Researcher: What is the starting design, and how does it sit?

Modeller: It is a 93-residue minibinder against Fas apoptotic inhibitory molecule 1 from Euteleosteomorpha, possibly a single domain of that protein. The structures and binding effects, however believable, are computed and not measured.

Researcher: Here are the sequences.

Target: MSGDLVGVWEVALSDGVHRIEFEHGTTTGKRVIYIDGKEIVRRDWMFKLVGKETFNVGSVDTKATINIDAVSGFAYKYTLEINGKSLKTYM

Starting binder: GSARYTITFEDPGVKFDKDKGIKKAKATVTDEVTGESFEAYVVATKVSKNKDRYLLIAYDENDLAIGRLYFELLSFKKNVLRVRQFDPDDLNQ

Co-folded model of the target and the binder:
């Protein structure tokens, strides 16, 4: 398991439950998103350490957004939004 | 191919010291590929003895770190800094 894993969510959609995993490296700005174990976004380096990643989940391409917000020093919080559904899963 | 940024300082009197970098200064950072930009307070500190390489930290108005960039200096003219990202693992001489 990567030491950069910062978010795990399970979201119930019309085609089933999907597991979303998010990695964030605060030294490199790395961002990696997995859906059901499959890597769908990889940015090995990013200048910005905060912001949003928007992607599709499930068979009808439900829009999801991971928010990265600074909370202190180099510490961040991560929240998942599903457009049209106020779903905040376990983390 | 490394990422490139234009950093435009709000104060036209800002100075970039090749040996020390730059003190905290308000700037607009623009990604030269995407054209996306954001405002930040940036600090740059030299990280190499032999090359014009620096670590830049970008802060928001609450002093929270919102960006981190290792860069090579491309140019500094007036209040505009142009830079190229480099992998810090390459800091070996």
């Amino acid at each position: 398991m990567s030491g950069d894993l910062v978010g795990v969510w399970e979201v119930a959609l019309s085609d089933g439950v999907h597991r979303i995993e998010f990695e964030h490296g605060t030294t490199t700005g790395k961002r990696v998103i997995y859906i059901d174990g499959k890597e769908i976004v990889r940015r090995d380096w990013m200048f910005k350490l905060v912001g949003k990643e928007t992607f599709n989940v499930g068979s009808v391409d439900t829009k999801a957004t991971i928010n990265i917000d600074a909370v202190s020093g180099f510490a961040y919080k991560y929240t998942l939004e599903i457009n049209g559904k106020s779903l905040k899963t376990y983390m | 191919g490394s990422a490139r940024y234009t950093i435009t300082f709000e104060d036209p009197g800002v100075k970039f010291d090749k040996d020390k970098g730059i003190k905290k200064a308000k700037a607009t950072v623009t990604d030269e590929v995407t054209g996306e930009s954001f405002e930040a307070y940036v600090v740059a500190t030299k990280v190499s003895k032999n090359k014009d390489r620096y670590l830049l930290i970008a802060y928001d108005e609450n002093d929270l770190a919102i960006g981190r960039l290792y860069f090579e200096l491309l140019s500094f003219k007036k209040n505009v800094l142009r830079v190229r990202q480099f992998d810090p693992d390459d800091l070996n001489q």

Modeller: The binder's Tyr5, Val29, Phe38, Leu56 and Leu69 surround Phe47, on a target loop. In the binder's sixth strand, Ile66 and Arg68 form backbone hydrogen bonds with the target's Leu49 and Phe47. Binder Ile57, Leu64 and Ala65 cover a second target patch, from Ala70 to Tyr76, and binder Gln85 rests on target Trp45. This design is the reference until another beats it.

Researcher: What do Y5V, F38Q and Q85I do?

Modeller: The predicted effect is neutral, so the reference stays. The binder's Val5 no longer reaches target Phe47, its Gln38 keeps Phe47 but loses Lys48, and its Ile85 still meets Trp45. These outer positions seem to have some latitude.

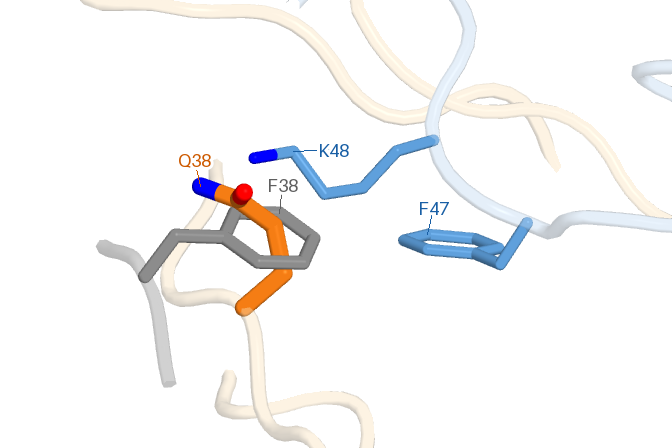
F38Q beside target Phe47 and Lys48, with the old side chain gray, the new one orange and target residues blue. Each close-up shows one of several predicted models, with close polar atoms joined by dashes; the discussion ignores those that don't recur across predictions.

Researcher: What about A58D, A65S and I66H?

Modeller: The calculation strongly disfavors them. The pose shifts, binder position 65 loses its hydrogen bonds to target Gly73 and Tyr76, and position 66 loses its bond to Leu49. The binder's Asp58 also puts a charge where alanine grazed target Phe47, which may be costly.

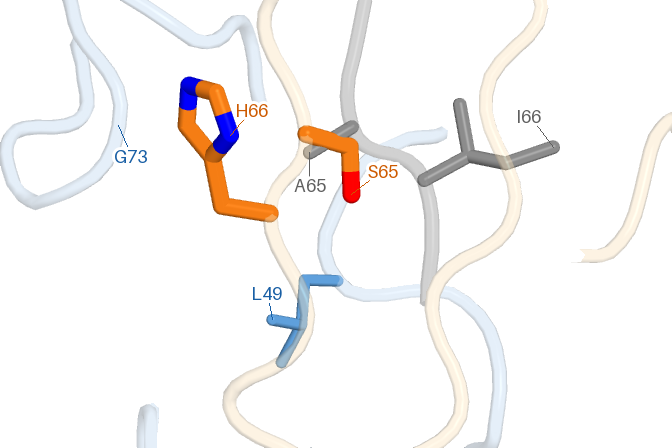
I66H and A65S with target Leu49 and Gly73, the old binder laid onto the new pose.

Researcher: How do F38Y, I66L, R68W and Q85F fare?

Modeller: The predicted effect is strongly negative, and no reliable binding arrangement emerges. Tryptophan cannot reproduce the bond from the binder's Arg68 side chain to the target's Thr27 backbone, but any of the four mutations could contribute.

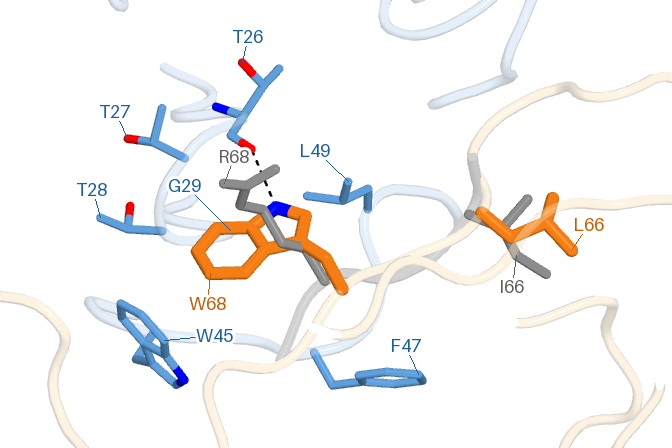
R68W and I66L near target Thr27, Phe47 and Leu49.

Researcher: And Y5F, L56Y, A58F and L69D?

Modeller: They are heavily disfavored by the calculation, which cannot place the binder with confidence. All four positions border target Phe47 in the reference. I suspect that two added rings crowd it, or that aspartate suits its nonpolar surface poorly.

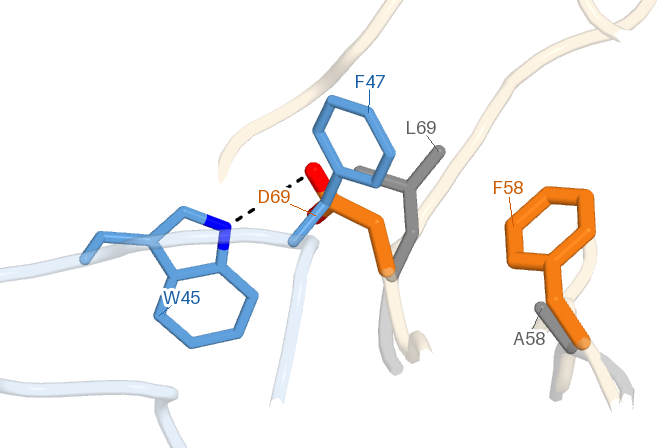
L69D and A58F near target Trp45 and Phe47.

Researcher: What happens with A65L, I66K and G67R?

Modeller: The predicted effect is very negative, with the pose left uncertain. The binder's Gly67 normally lies beside the target's Phe47 to Leu49, between two residues that bond to that backbone. An arginine there could push the chains apart.

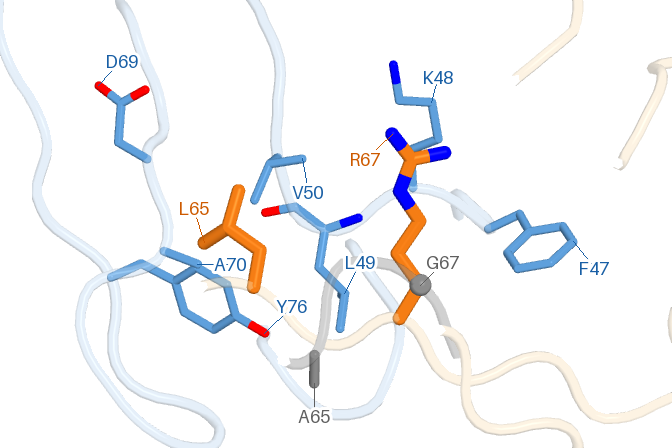
G67R and A65L near target Phe47, Leu49 and Tyr76, the variant laid onto the earlier design's pose.

Researcher: What comes of Y5L, V29W and I66Y?

Modeller: The calculation disfavors them by a wide margin and finds no dependable pose. Large rings replace the binder's compact Val29, against target Phe47, and Ile66, against target Val50, so crowding is plausible.

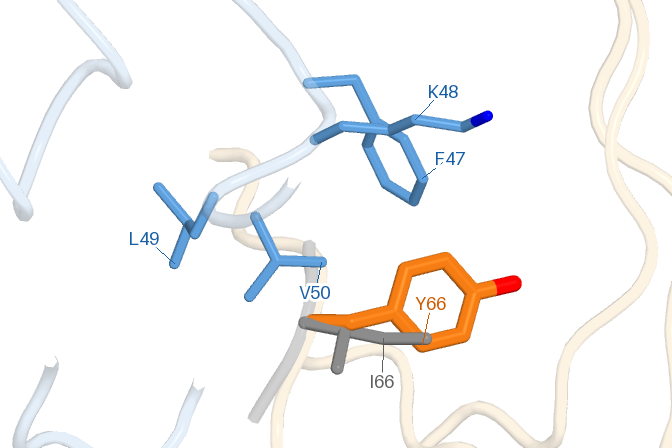
I66Y near target Leu49 and Val50.

Researcher: How about Y5H, V29L and L69E?

Modeller: Their predicted effect is negative. All three binder positions still touch target Phe47, so lost contacts do not explain it. Holding glutamate's charge against that ring may carry a cost in displaced water.

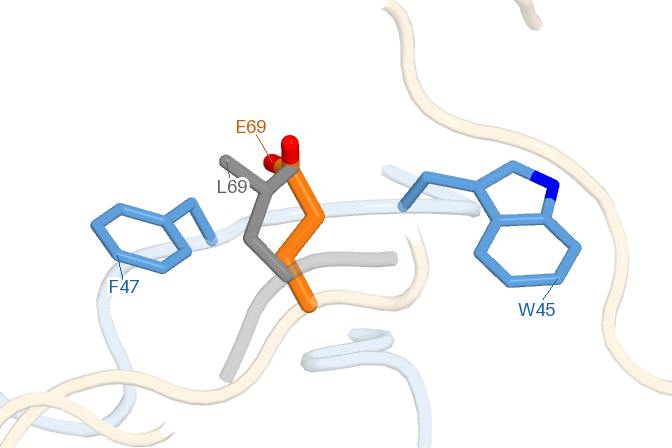
L69E beside target Trp45 and Phe47.

Researcher: What do V29K, I57L, L64I and L69Y give?

Modeller: A strongly negative predicted effect, without a trustworthy pose. Binder Val29 and Leu69 flank target Phe47, where charge or bulk could be awkward. The subtler mutations at Ile57 and Leu64, facing the second patch, cannot be judged separately.

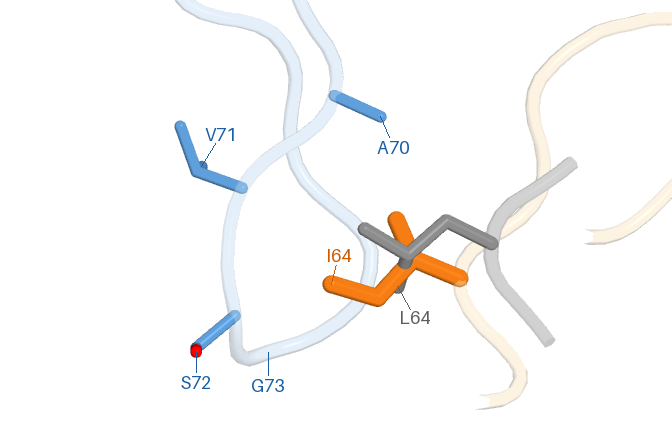
L64I near target Ala70, Val71 and Ser72.

Researcher: And Y5H with V29I and Q85E?

Modeller: That design is strongly disfavored by the calculation. Binder positions 5 and 29 still meet target Phe47, and 85 still meets Trp45. The contacts offer no explanation, though histidine and glutamate make the surface facing those rings more polar.

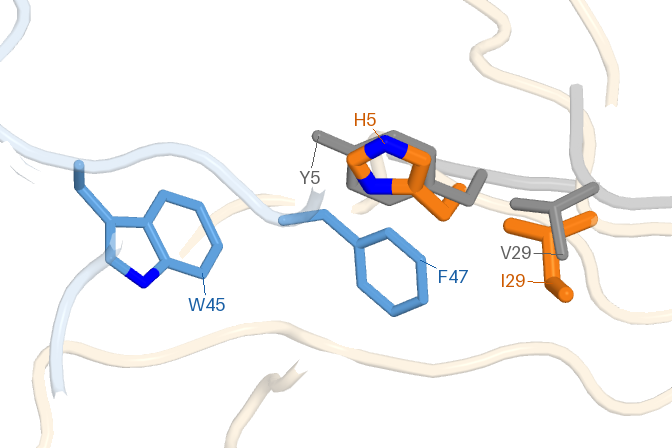
Y5H and V29I beside target Trp45 and Phe47.

Researcher: What about F38Q, I57V and I66V?

Modeller: The calculation shows no real preference, and the reference stands. All three keep their contacts, including binder Val66's backbone bond to target Leu49 and its packing on Val50. Valine shares isoleucine's branching next to the backbone, which probably suits these strand positions.

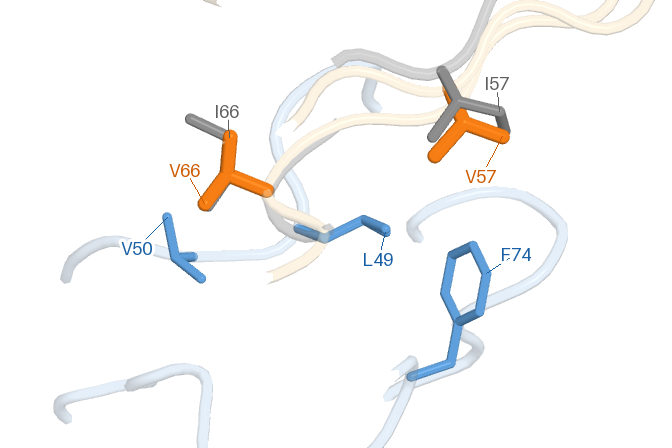
I66V and I57V with target Leu49, Val50 and Phe74.

Researcher: How does the design with Y5E, L64F, A65S and R68M do?

Modeller: Its predicted effect is sharply negative. Binder Phe64 and Ser65 preserve the old contacts. Binder Met68 keeps its backbone bond but trades the hydrogen bond to target Thr27 for packing on Leu49 and Phe74. That trade, or binder Glu5's charge against target Phe47, could be responsible.

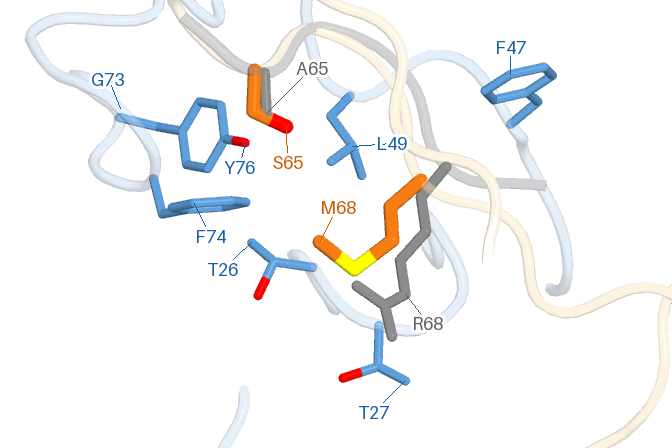
R68M and A65S with target Thr27, Phe47, Phe74 and Tyr76.

Researcher: What of Y5I, I66A, L69I and Q85W?

Modeller: They are disfavored by the calculation. The binder's Ala66 retains its backbone bond to target Leu49 but no longer reaches Val50. Binder Ile5 and Ile69 gain contact with target Trp45, apparently too little to compensate.

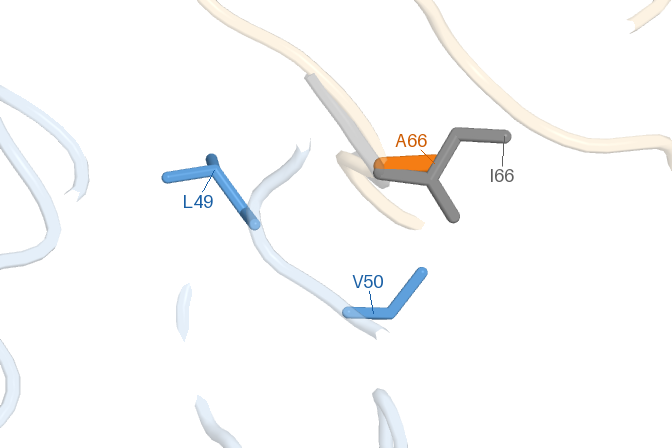
I66A beside target Leu49 and Val50.

Researcher: And A3P, L56I and L69M?

Modeller: The predicted effect is strongly positive, and this design becomes the reference. Where binder Leu69 met only Phe47, Met69 spans the target's Trp45, Met46 and Phe47. Binder Ile56 stays on Phe47, Phe71 joins it, and Tyr5 gains a hydrogen bond to its backbone. Binder Arg68 now bonds to target Thr26 and lies against Phe74. Methionine's flexible, nonpolar chain plausibly follows this loop better, but it shares credit with Ile56 and with Pro3, which makes no lasting contact.

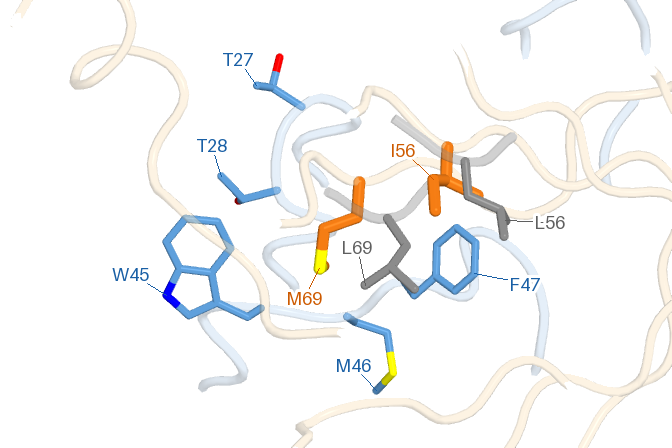
L69M and L56I with target Trp45, Met46 and Phe47.

Researcher: From there, what do F38Y, R68K and P88M do?

Modeller: The calculation strongly disfavors them. Binder Tyr38 keeps its contacts and Met88 settles on target Thr27, but Lys68 loses the bond to the target's Thr26 backbone. Positive charge alone may not replace arginine's reach and multiple hydrogen-bond donors.

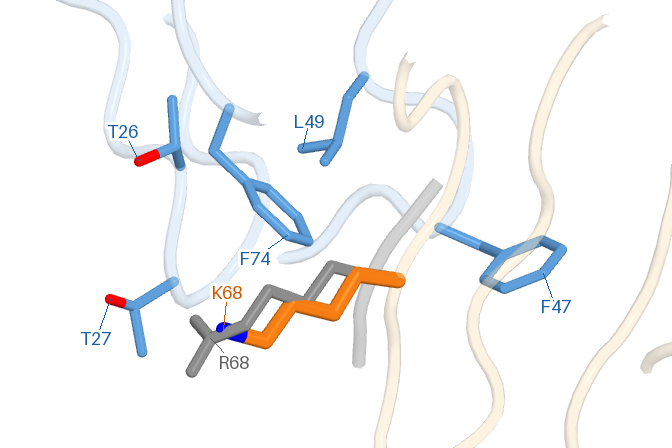
R68K near target Thr26, Phe47 and Phe74.

Researcher: What about R4Y, R68Q and F86L?

Modeller: Their predicted effect is deeply negative. Binder positions 4 and 86 only brushed target Trp45 to begin with. Binder Gln68 misses the bond to target Thr26, Met69 comes away from Trp45 and Met46, and Phe71 leaves Phe47. The arginine may help hold that arrangement together.

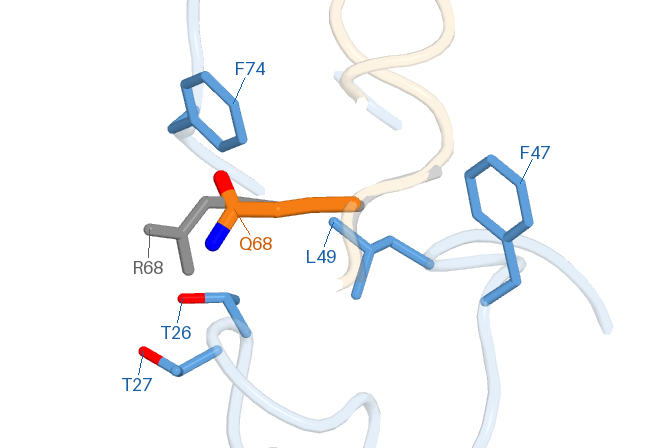
R68Q near target Thr26, Phe47 and Phe74.

Researcher: How do I56L, L64N and Q85L compare?

Modeller: The predicted effect is about neutral, leaving the reference unchanged. Binder Asn64 keeps only target Ala70, giving up Val71 and Ser72, while Leu56 and Leu85 hold their contacts. Binder Tyr5 loses its hydrogen bond and Arg68 gains one to target Thr27, so the changes may offset each other.

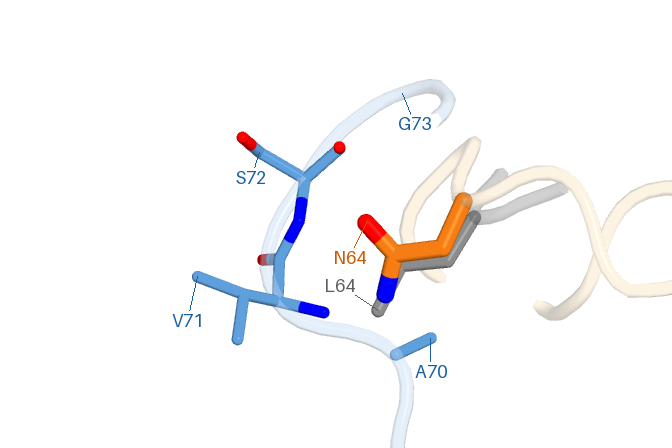
L64N beside target Ala70, Val71 and Ser72.

Researcher: And F38P, I56L, L64K and F71L?

Modeller: That combination is heavily disfavored by the calculation. Binder Pro38 and Leu71 both lose target Phe47, and Lys64 loses Ser72. A new salt bridge from binder Glu36 to target Lys48 does not rescue it. Proline, lacking a backbone hydrogen-bond donor, may also disturb its strand.

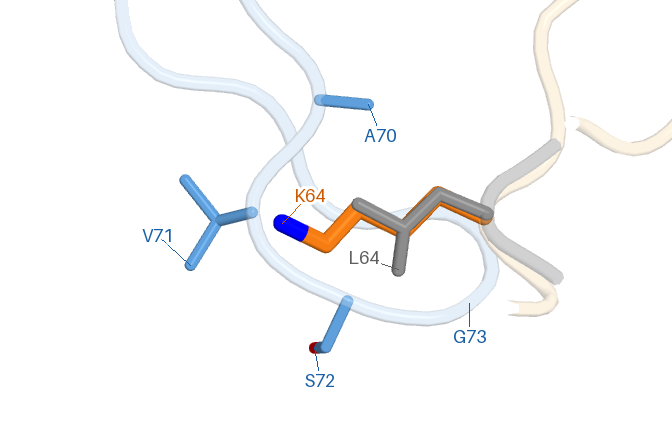
L64K beside target Ala70, Val71 and Ser72.

Researcher: What happens with R4I, F38W, E72N and Q85A?

Modeller: The calculation favors this design, making it the reference. Binder Trp38 offers a broader ring to target Phe47 and Lys48. Binder Ala85 still touches target Trp45, now joined by Ser2 and Pro3, perhaps because alanine leaves more room. Binder Met69 also reaches target Thr28. Binder Ile4 and Asn72 make no lasting contact, and no mutation can be credited alone.

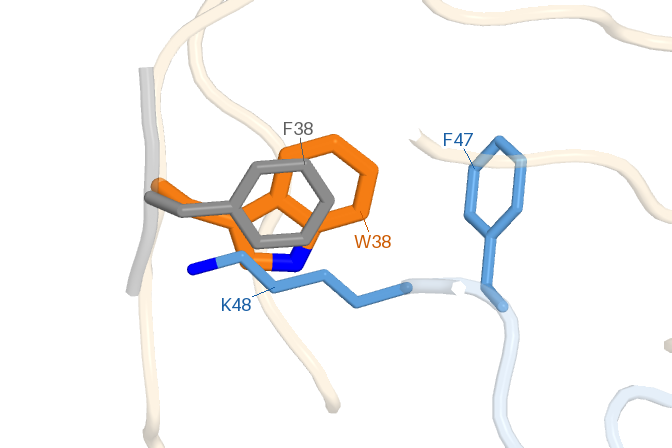
F38W beside target Phe47 and Lys48.

Researcher: What do Y5H, W38F, S48D and L64N do to it?

Modeller: The predicted effect is strongly negative. Binder His5 loses tyrosine's bond to the target's Phe47 backbone, Asn64 loses Ser72, and Met69 slips off Thr28 and Trp45. Binder Phe38 keeps its partners, and Asp48 has none. Since L64N also appears in a neutral design, while every design with Y5H loses ground, histidine is the likelier suspect.

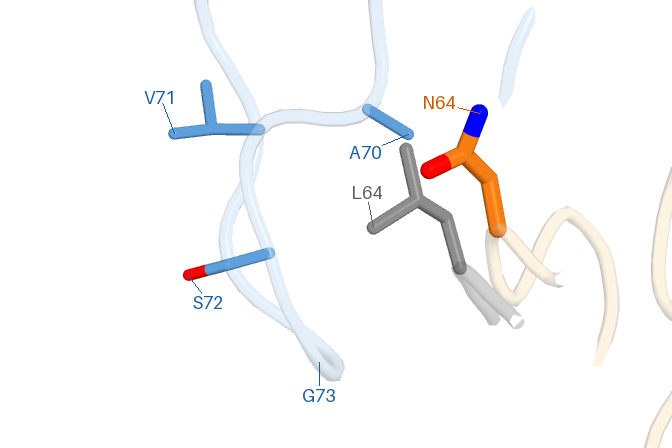
L64N beside target Ala70, Val71 and Ser72.

Researcher: Which design comes out best overall?

Modeller: The one carrying A3P, R4I, F38W, L56I, L69M, E72N and Q85A. The calculation strongly favors it over the start and is confident in its interface.

Final binder: GSPIYTITFEDPGVKFDKDKGIKKAKATVTDEVTGESWEAYVVATKVSKNKDRYLIIAYDENDLAIGRMYFNLLSFKKNVLRVRAFDPDDLNQ

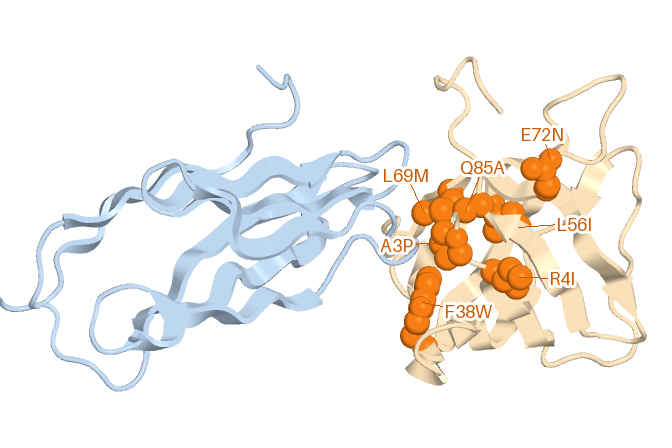
The final complex, with the target pale blue, the binder pale orange and side chains that differ from the start as orange spheres.

Researcher: So what does this target want from a binder?

Modeller: The predictions favor a close, largely nonpolar pocket around target Phe47, formed by binder Tyr5, Val29, Trp38, Ile56, Met69 and Phe71. Methionine at 69 extends that surface to the target's Trp45 and Met46, and alanine at 85 suffices against Trp45.

They also favor an intact sixth strand in the binder: isoleucine or valine at 66 against target Val50, glycine at 67, and arginine at 68 reaching the target backbone at Thr26 or Thr27. Every design replacing that arginine is strongly disfavored. On the second patch, binder Ala65 and isoleucine or valine at 57 suit target Phe74, while position 64 seems more forgiving.

Because the mutations come in groups, the warnings are inferences. The predictions argue against acidic residues facing target Phe47 or Trp45, histidine at binder position 5, bulky rings at 29 or 66, and anything that disrupts the backbone bonds to the target's Phe47 and Leu49.